A binder for this fungal DUF7709 domain-containing protein must cover a largely hydrophobic surface, built from helices, strands and loops, while accommodating the charged side chains and exposed backbone groups among them. The chemical problem is to bury nonpolar surface without crowding it or stranding polar atoms.

Target sequence: MSSLASVNNKIAGGGQSFPEIALADGSKVQTGTVGALLHNIRQYDELSDDAVAEREQLEKDMELAIPTLVKVGFFDLFGSDEWLAGASKGRRFLGQKAKDMGV

Starting minibinder, 66 residues: SEERLRKIKKEFEEVKKNSPEKYQPKMKKIWEKLEQLYPKADTPEGTESVLSMMEAFVEIAKEKLQ

In silico complex, binder last:
């Protein structure tokens, strides 16, 4: 069972996965990972320093959104360094992870 | 729903208009990709997911460009 289904369950609130949607060029996106992203960033930014397990789970969930963000062009609009320049820990995590992946 | 999409598009256009000109073509290109997903969302869950992605894009752009 893929990690994408777990992220989608959090958005759907009851165990359903969102379907993949095909772009015009034939590639597919899992929209649920990006739909959850703002909620996950807000939770990540609000975590206490000792919520280690919760932080690690949110990091895994946020990382799942990166392929869709790349396909749609979010990292073409703002480079990884621009994501790192903000105050949000969650958005900085995304910027650093994307930079590590060569985006 | 169509009303929510209309509100998000109105906000997108305002954010784009207030953004530096060098970002506007890229913002338009991204928005066009997102709009293509909306008619392909065949379930209420898929529609909510696409609308939430559109809202996330507009919010991130607003925070970075204003």
């Amino acid at each position: 069972m893929s990690s994408l289904a777990s992220v989608n369950n959090k958005i759907a609130g009851g165990g359903q996965s969102f379907p993949e949607i095909a772009l015009a060029d034939g590639s597919k996106v899992q929209t649920g990972t990006v739909g959850a992203l703002l909620h996950n960033i807000r939770q990540y930014d609000e975590l206490s320093d000792d919520a280690v397990a919760e932080r690690e789970q949110l990091e895994k969930d946020m990382e799942l959104a990166i392929p869709t963000l790349v396909k749609v062009g979010f990292f073409d609009l703002f480079g990884s360094d621009e994501w790192l320049a903000g105050a949000s820990k969650g958005r900085r995590f995304l910027g650093q992870k994307a930079k590590d992946m060569g985006v | 729903s169509e009303e929510r999409l209309r509100k998000i598009k109105k906000e997108f256009e305002e954010v784009k208009k207030n953004s530096p000109e060098k970002y506007q073509p890229k913002m338009k290109k991204i928005w066009e990709k997102l709009e293509q997903l909306y008619p392909k969302a065949d379930t209420p869950e898929g529609t909510e997911s696409v609308l939430s992605m559109m809202e996330a894009f507009v919010e991130i752009a607003k925070e970075k460009l204003q």

All structures here are models, and every gain, loss or tie in binding is computed rather than measured.

The binder presents its second and third helices. Helix 2 runs past target L77 and V72 to the strand bearing I21 and L23, while helix 3 crosses target T31, V34, F74 and F78. Each mutant is made from the baseline, the best design so far, and substitutions always refer to the binder.

## Mutant 1: Q36N/E55F/I60V

In the starting binder, Q36 grazes target A24, E55 grazes target L38, and I60 rests on target F78 and W83. With Q36N/E55F/I60V, predicted affinity is roughly maintained, so the baseline stands. F55 settles on target L38, V60 adds target R91 to its partners, and N36 makes no lasting contact. Binder S49 loses a hydrogen bond to the target G32 backbone. Small gains and losses may cancel.

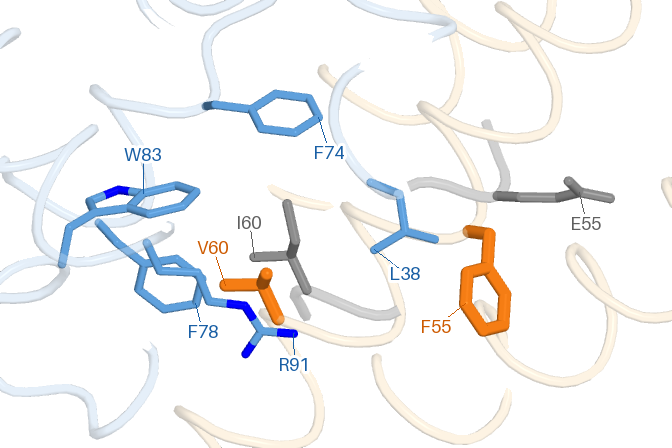
I60V and E55F near target L38, F74, F78, W83 and R91, with old side chains gray, new ones orange and target residues blue. In every panel, a dashed line is a polar contact in that particular model; the discussion ignores those that don't recur across predictions.

## Mutant 2: A61T

Binder A61, on helix 3, only brushes target F78. A61T yields a binder predicted to grip about as firmly as the baseline, and is not kept. Threonine does reach the F78 ring, but the added contact apparently counts for little in this setting.

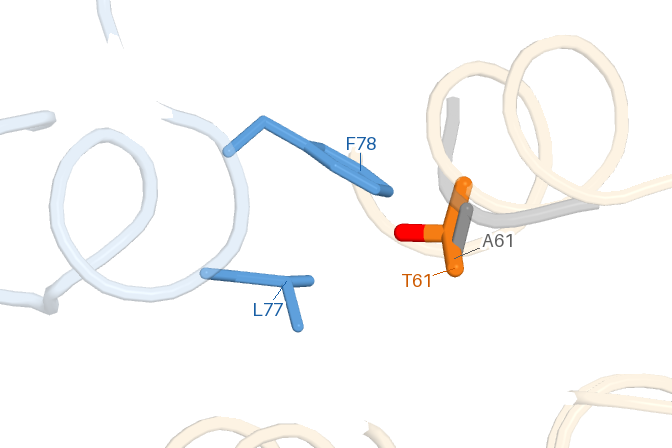
A61T beside target L77 and F78.

## Mutant 3: L37M/M53F/E63G

Binder L37 lies against target I21, L23 and V29, M53 touches target V34, and E63 forms a salt bridge with target R91. Grafting on L37M/M53F/E63G improves the modelled grip, and this becomes the baseline.

F53 spreads across target T31, V34, T68, V72 and F74. M37 trades target V29 for T31, and G63 gives up the salt bridge, although the backbone of binder I60 now hydrogen-bonds to R91. Binder K33 gains a bond to the target V72 backbone. A broad ring filling a mostly nonpolar hollow is a plausible source of the gain, but the three substitutions cannot be separated.

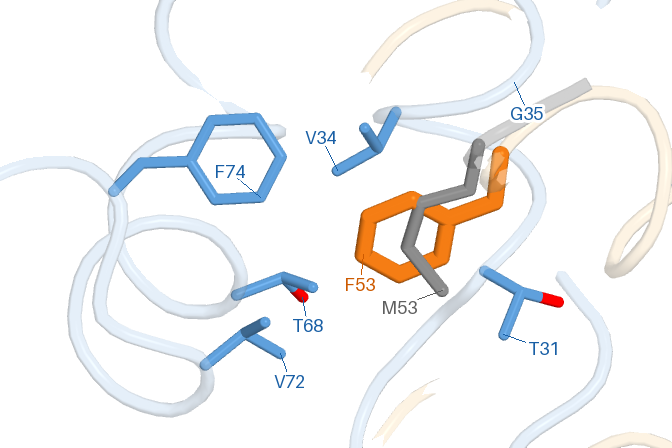
M53F among target T31, V34, G35, T68, V72 and F74.

## Mutant 4: K26R/A56G/G63S

Binder K26 hydrogen-bonds to the target D76 backbone and leans on L77. A56 lightly touches target V34 and L38, and G63 is just within reach of target R91. Swapped in, K26R/A56G/G63S impairs predicted binding and is dropped. R26 shifts its bond to the target L77 backbone, S63 bonds to R91, and G56 loses touch with V34. Glycine may weaken the middle of helix 3, though no substitution is tested alone.

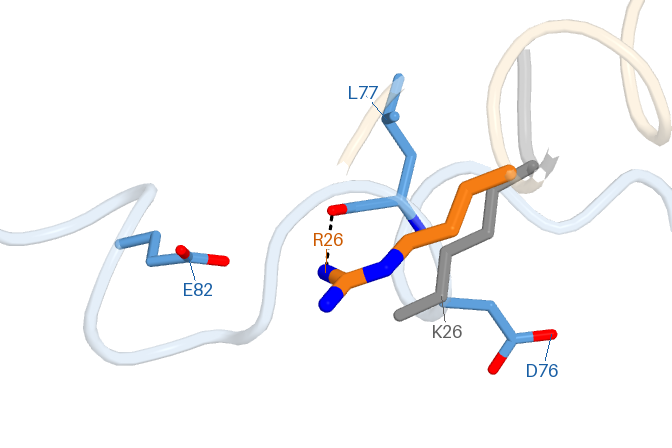
K26R beside target D76, L77 and E82.

## Mutant 5: F57D

Binder F57, on helix 3, sits against target F74. With F57D, binding is expected to fall sharply, and the baseline is retained. The mutant cannot be placed on the target with confidence, so its contacts are unknown. Probably the change both removes aromatic packing and asks a carboxylate to shed water beside a nonpolar surface.

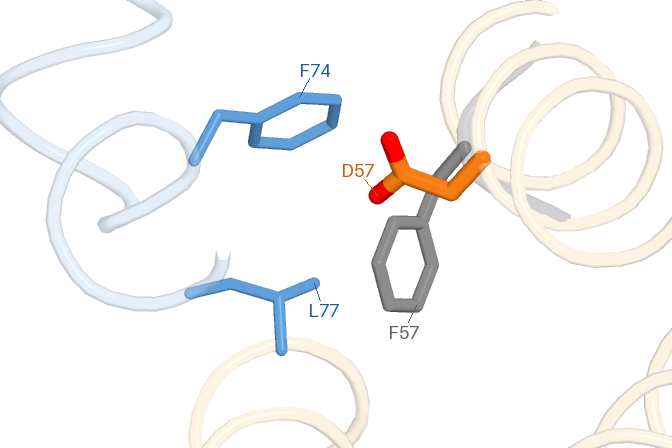
F57D laid onto the baseline's pose, beside target F74 and L77.

## Mutant 6: K64E

Near the end of helix 3, binder K64 contacts target F78 and E82 and hydrogen-bonds to the E82 backbone. The predicted effect of K64E is little change in binding, and it is set aside. E64 keeps F78 and exchanges the E82 interactions for a salt bridge to target R91. One polar partnership seems about as useful as the other.

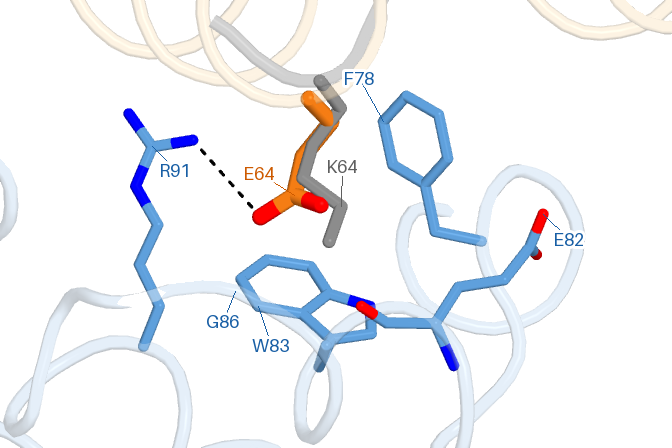
K64E among target F78, E82, W83, G86 and R91.

## Mutant 7: I30L

Binder I30, on helix 2, nestles against target V72, G73, F74 and L77. On making I30L, computed affinity worsens, so isoleucine stays. Leucine loses V72, and binder K33 loses its hydrogen bond to the target K71 backbone. Since the two side chains are isomers, shape is the likely cause: branching close to the backbone appears to fit this stretch better.

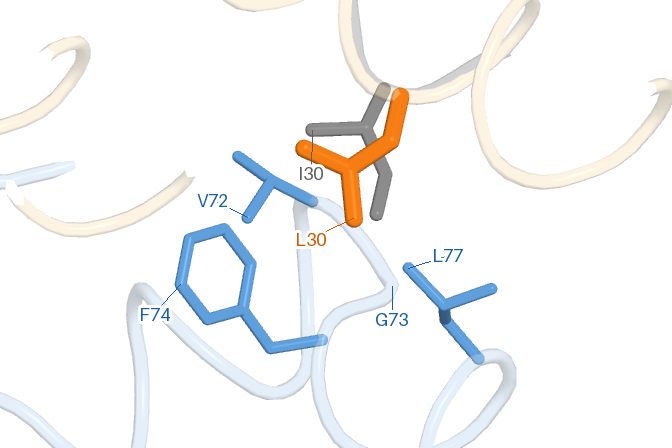
I30L against target V72, G73, F74 and L77.

## Mutant 8: L65Y

Binder L65, at the tip of helix 3, rests on target F78. L65Y yields a binder predicted to hold less firmly, and is discarded. Tyrosine still meets F78, but binder Y23 no longer does, and binder M37 slips off target T31. Although binder F57 picks up target L77, the bulkier ring may unsettle neighboring packing.

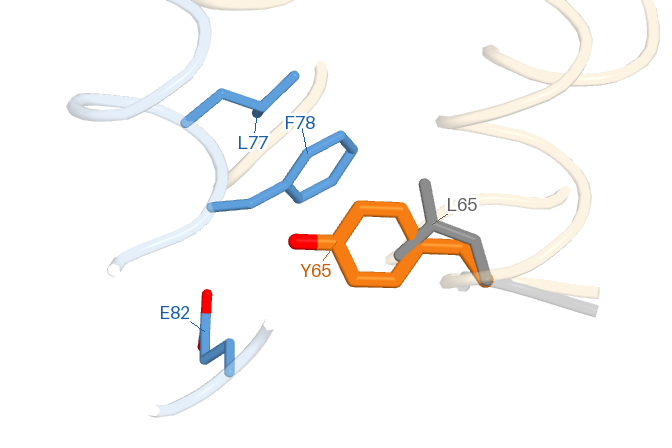
L65Y near target L77, F78 and E82.

## Mutant 9: F53Y/A61I/K64R

Binder F53 fills the hollow between target T31, V34, T68, V72 and F74. A61 skims target F78, and K64 engages target F78 and E82. Introducing F53Y/A61I/K64R greatly loosens the modelled grip, and none is carried forward.

Y53 loses T31 and V72, I61 meets target L77, and R64 keeps F78 and the E82 backbone bond. Binder K33 and I60 lose their hydrogen bonds to target V72 and R91, respectively. A hydroxyl forced into a snug, largely nonpolar space could explain the loss, but the other substitutions may contribute.

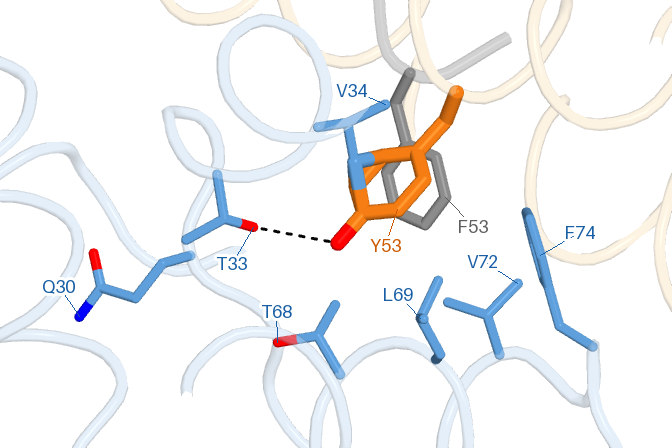
F53Y among target Q30, T33, V34, T68, L69, V72 and F74.

## Mutant 10: K64M

Binder K64 still lies along target F78 and E82, bonded to the latter's backbone. Swapped in, K64M boosts predicted binding and sets a new baseline. Methionine contacts target F78, E82, W83 and R91, while binder F57 and A61 close onto target L77 and F78. The hydrogen bonds from binder positions 60 and 64 disappear. A flexible, uncharged chain probably suits this aromatic-lined corner because it packs without the cost of desolvating lysine or glutamate.

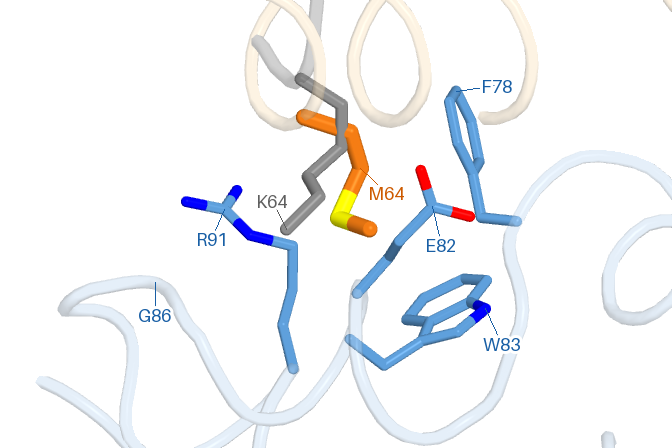
K64M among target F78, E82, W83, G86 and R91.

## Mutant 11: S52D

Binder S52, on helix 3, sits over target G35. With S52D, binding is expected to stay about level, and serine remains. Aspartate makes the same contact and finds no charged partner. Its tolerance suggests that the carboxylate can stay in water.

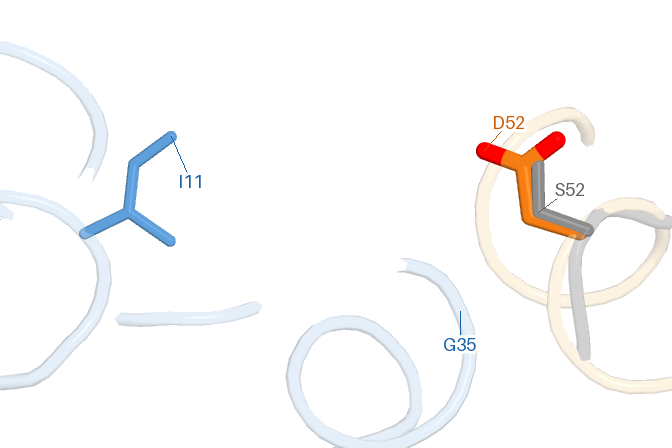
S52D near target I11 and G35.

## Mutant 12: M64Y

Binder M64 touches target F78, E82, W83 and R91. The predicted effect of M64Y is weaker binding, so methionine is kept. Tyrosine has the same partners, while binder I60 regains its hydrogen bond to R91 and binder S49 loses one to target G32. These contacts do not explain the decline, though a rigid ring may adapt less well than methionine.

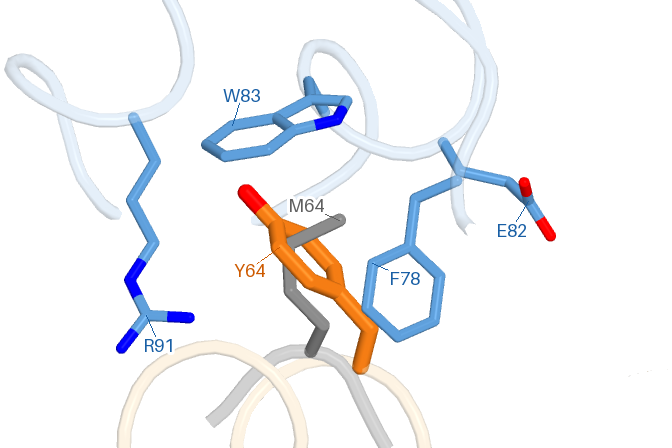
M64Y among target F78, E82, W83 and R91.

## Mutant 13: K33H/Q36S/A61Y

Binder K33 lies on target V72 and hydrogen-bonds to the backbone of K71 and V72. Q36 grazes target A24, and A61 rests on target F78. With K33H/Q36S/A61Y, predicted affinity worsens severely, and the baseline holds.

H33 loses both bonds, and S36 makes only glancing contact. Y61 packs against target F74, L77 and F78 and bonds to the F74 backbone, but binder I30 loses target V72, G73 and F74. The tyrosine may wedge helix 2 away just as the shorter histidine releases it, although their shares cannot be assigned.

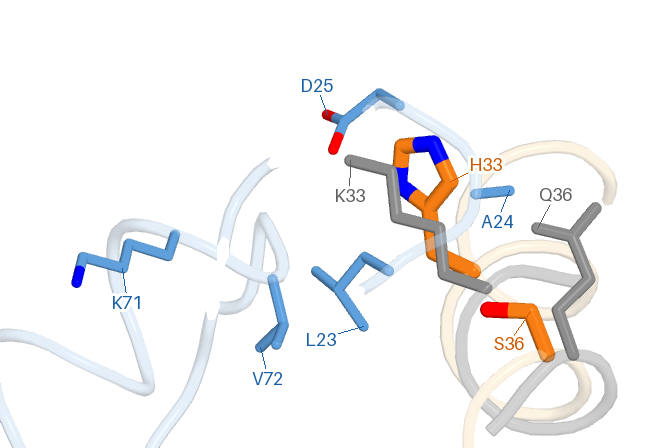
K33H and Q36S near target L23, A24, D25, K71 and V72.

## Mutant 14: A61T

Binder A61 now rests on target F78, which it only brushed when this substitution was first tried. Grafting A61T onto the present baseline improves the modelled grip, and it is adopted. T61 keeps F78, and neighboring binder I60 gains target L37 and I41. The same substitution was predicted to be neutral before L37M/M53F/E63G and K64M, so those changes may have seated helix 3 where a little extra bulk is useful.

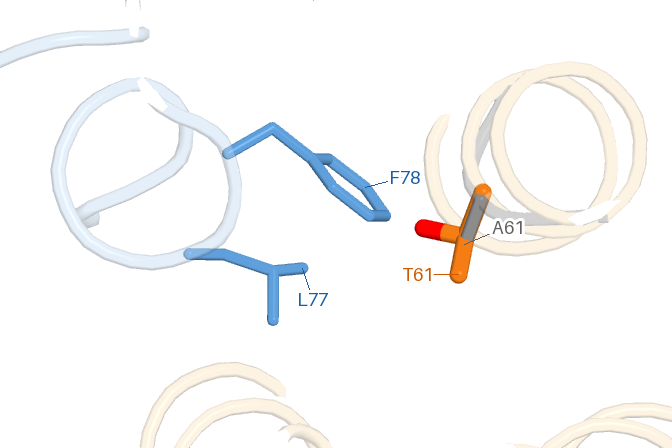
A61T beside target L77 and F78.

## Mutant 15: E2M/Q36G/G46E

Binder E2, on helix 1, has no stable target contact, while Q36 and G46 just reach target A24 and P19, respectively. Swapped in, E2M/Q36G/G46E boosts computed binding and becomes the baseline.

M2 and G36 make no persistent contact, but E46 lies against target P19 and I21. Binder K40 leaves I21 and gains a hydrogen bond to the target L23 backbone. Glutamate's methylene groups may extend the packing at this edge, and it favors a helix more than glycine does, but its contribution is not isolated.

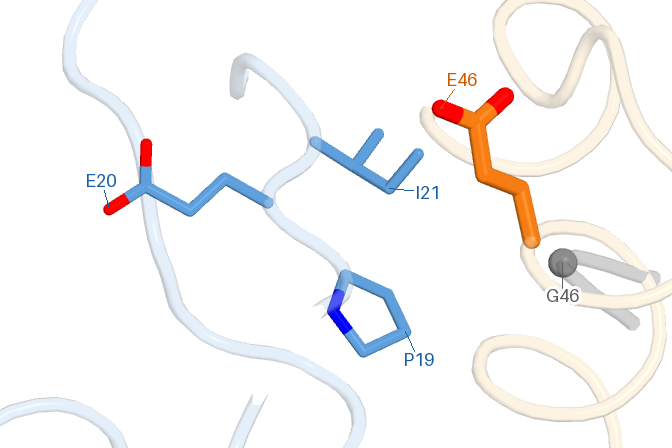
G46E beside target P19, E20 and I21.

## Mutant 16: K40R

Binder K40, on helix 2, hydrogen-bonds to the backbone of target A22 and L23. With K40R, binding is expected to stay roughly level, and lysine is retained. Arginine makes both bonds, suggesting that either long, positively charged donor serves this strand.

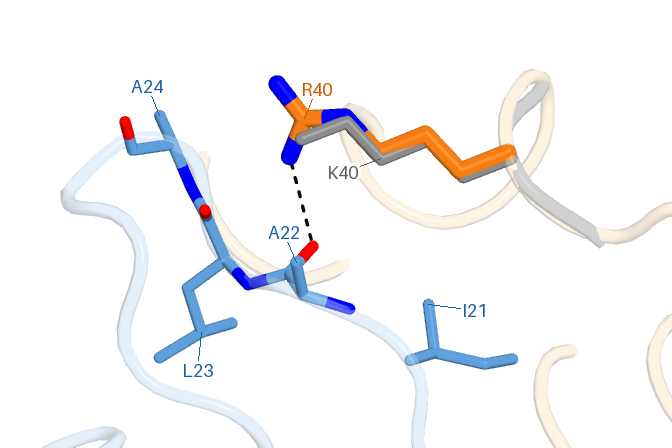
K40R along target I21, A22, L23 and A24.

## Mutant 17: K16L/K40R/S52D

Binder K16, on helix 1, has no regular target partner. K40 bonds to target A22 and L23, and S52 covers target G35. The computed effect of K16L/K40R/S52D is that binding gets neither stronger nor weaker, leaving the baseline unchanged. L16 remains uninvolved, R40 keeps only the A22 bond, and D52 stays on G35. This agrees with the neutral predictions for K40R and S52D separately.

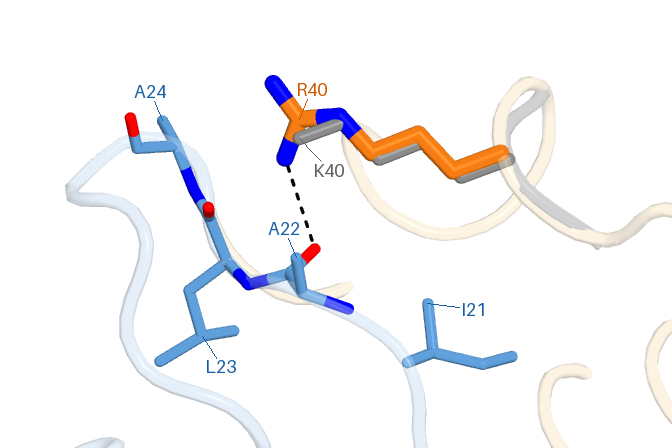
K40R along target I21, A22, L23 and A24.

## Mutant 18: K26A

Binder K26 hydrogen-bonds to the target D76 backbone and leans on L77. For K26A, predicted affinity is about maintained, and the substitution is not adopted. Alanine loses the bond but still touches L77. The bond may add little because water competes for it.

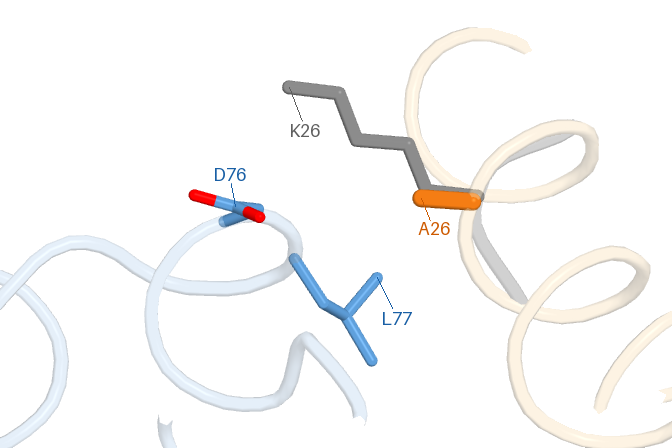
K26A beside target D76 and L77.

## What the target asks of a binder

The best design is mutant 15, which carries E2M/Q36G/L37M/G46E/M53F/A61T/E63G/K64M. It is predicted to bind far better than the starting binder, with a confidently modelled interface.

Final sequence: SMERLRKIKKEFEEVKKNSPEKYQPKMKKIWEKLEGMYPKADTPEETESVLSFMEAFVEITKGMLQ

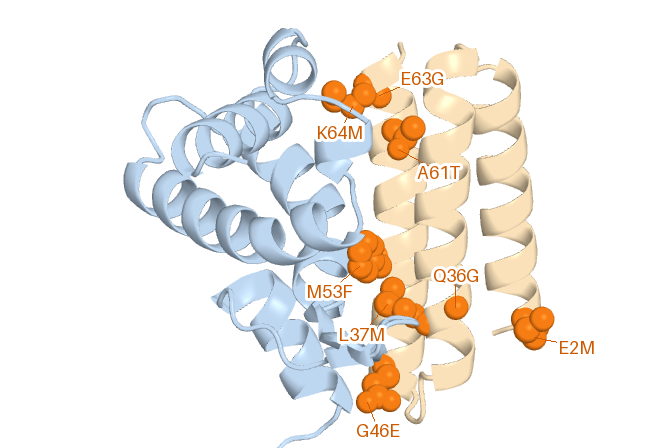
The final complex, with the target pale blue, the binder pale orange and side chains that differ from the start as orange spheres.

The predictions favor a closely fitted nonpolar center. Binder F57 on target F74 and L77, and β-branched I30 on target V72 to L77, each have support from a single substitution. Binder F53 fills the hollow between target V34 and V72, and M37 covers target I21 and L23, though these two arrived together. Around target F78 and W83, the preference is for moderate size: flexible methionine at binder position 64, leucine at 65 and, once the surroundings suit it, threonine at 61.

At the rim, the favored design uses long donors at binder positions 33 and 40 to reach the target backbone, with arginine also acceptable at 40, and lays E46 across target P19 and I21. Positions 26 and 52 tolerate alanine and aspartate, respectively, and a salt bridge to target R91 appears dispensable.

The predictions argue against aspartate at binder position 57, leucine at 30, and tyrosine at 64 or 65. Tyrosine at 53 or 61 and histidine at 33 are also suspect, though seen only in combinations. Because a substitution's value can depend on its neighbors, a neutral one is worth revisiting after the surrounding packing changes.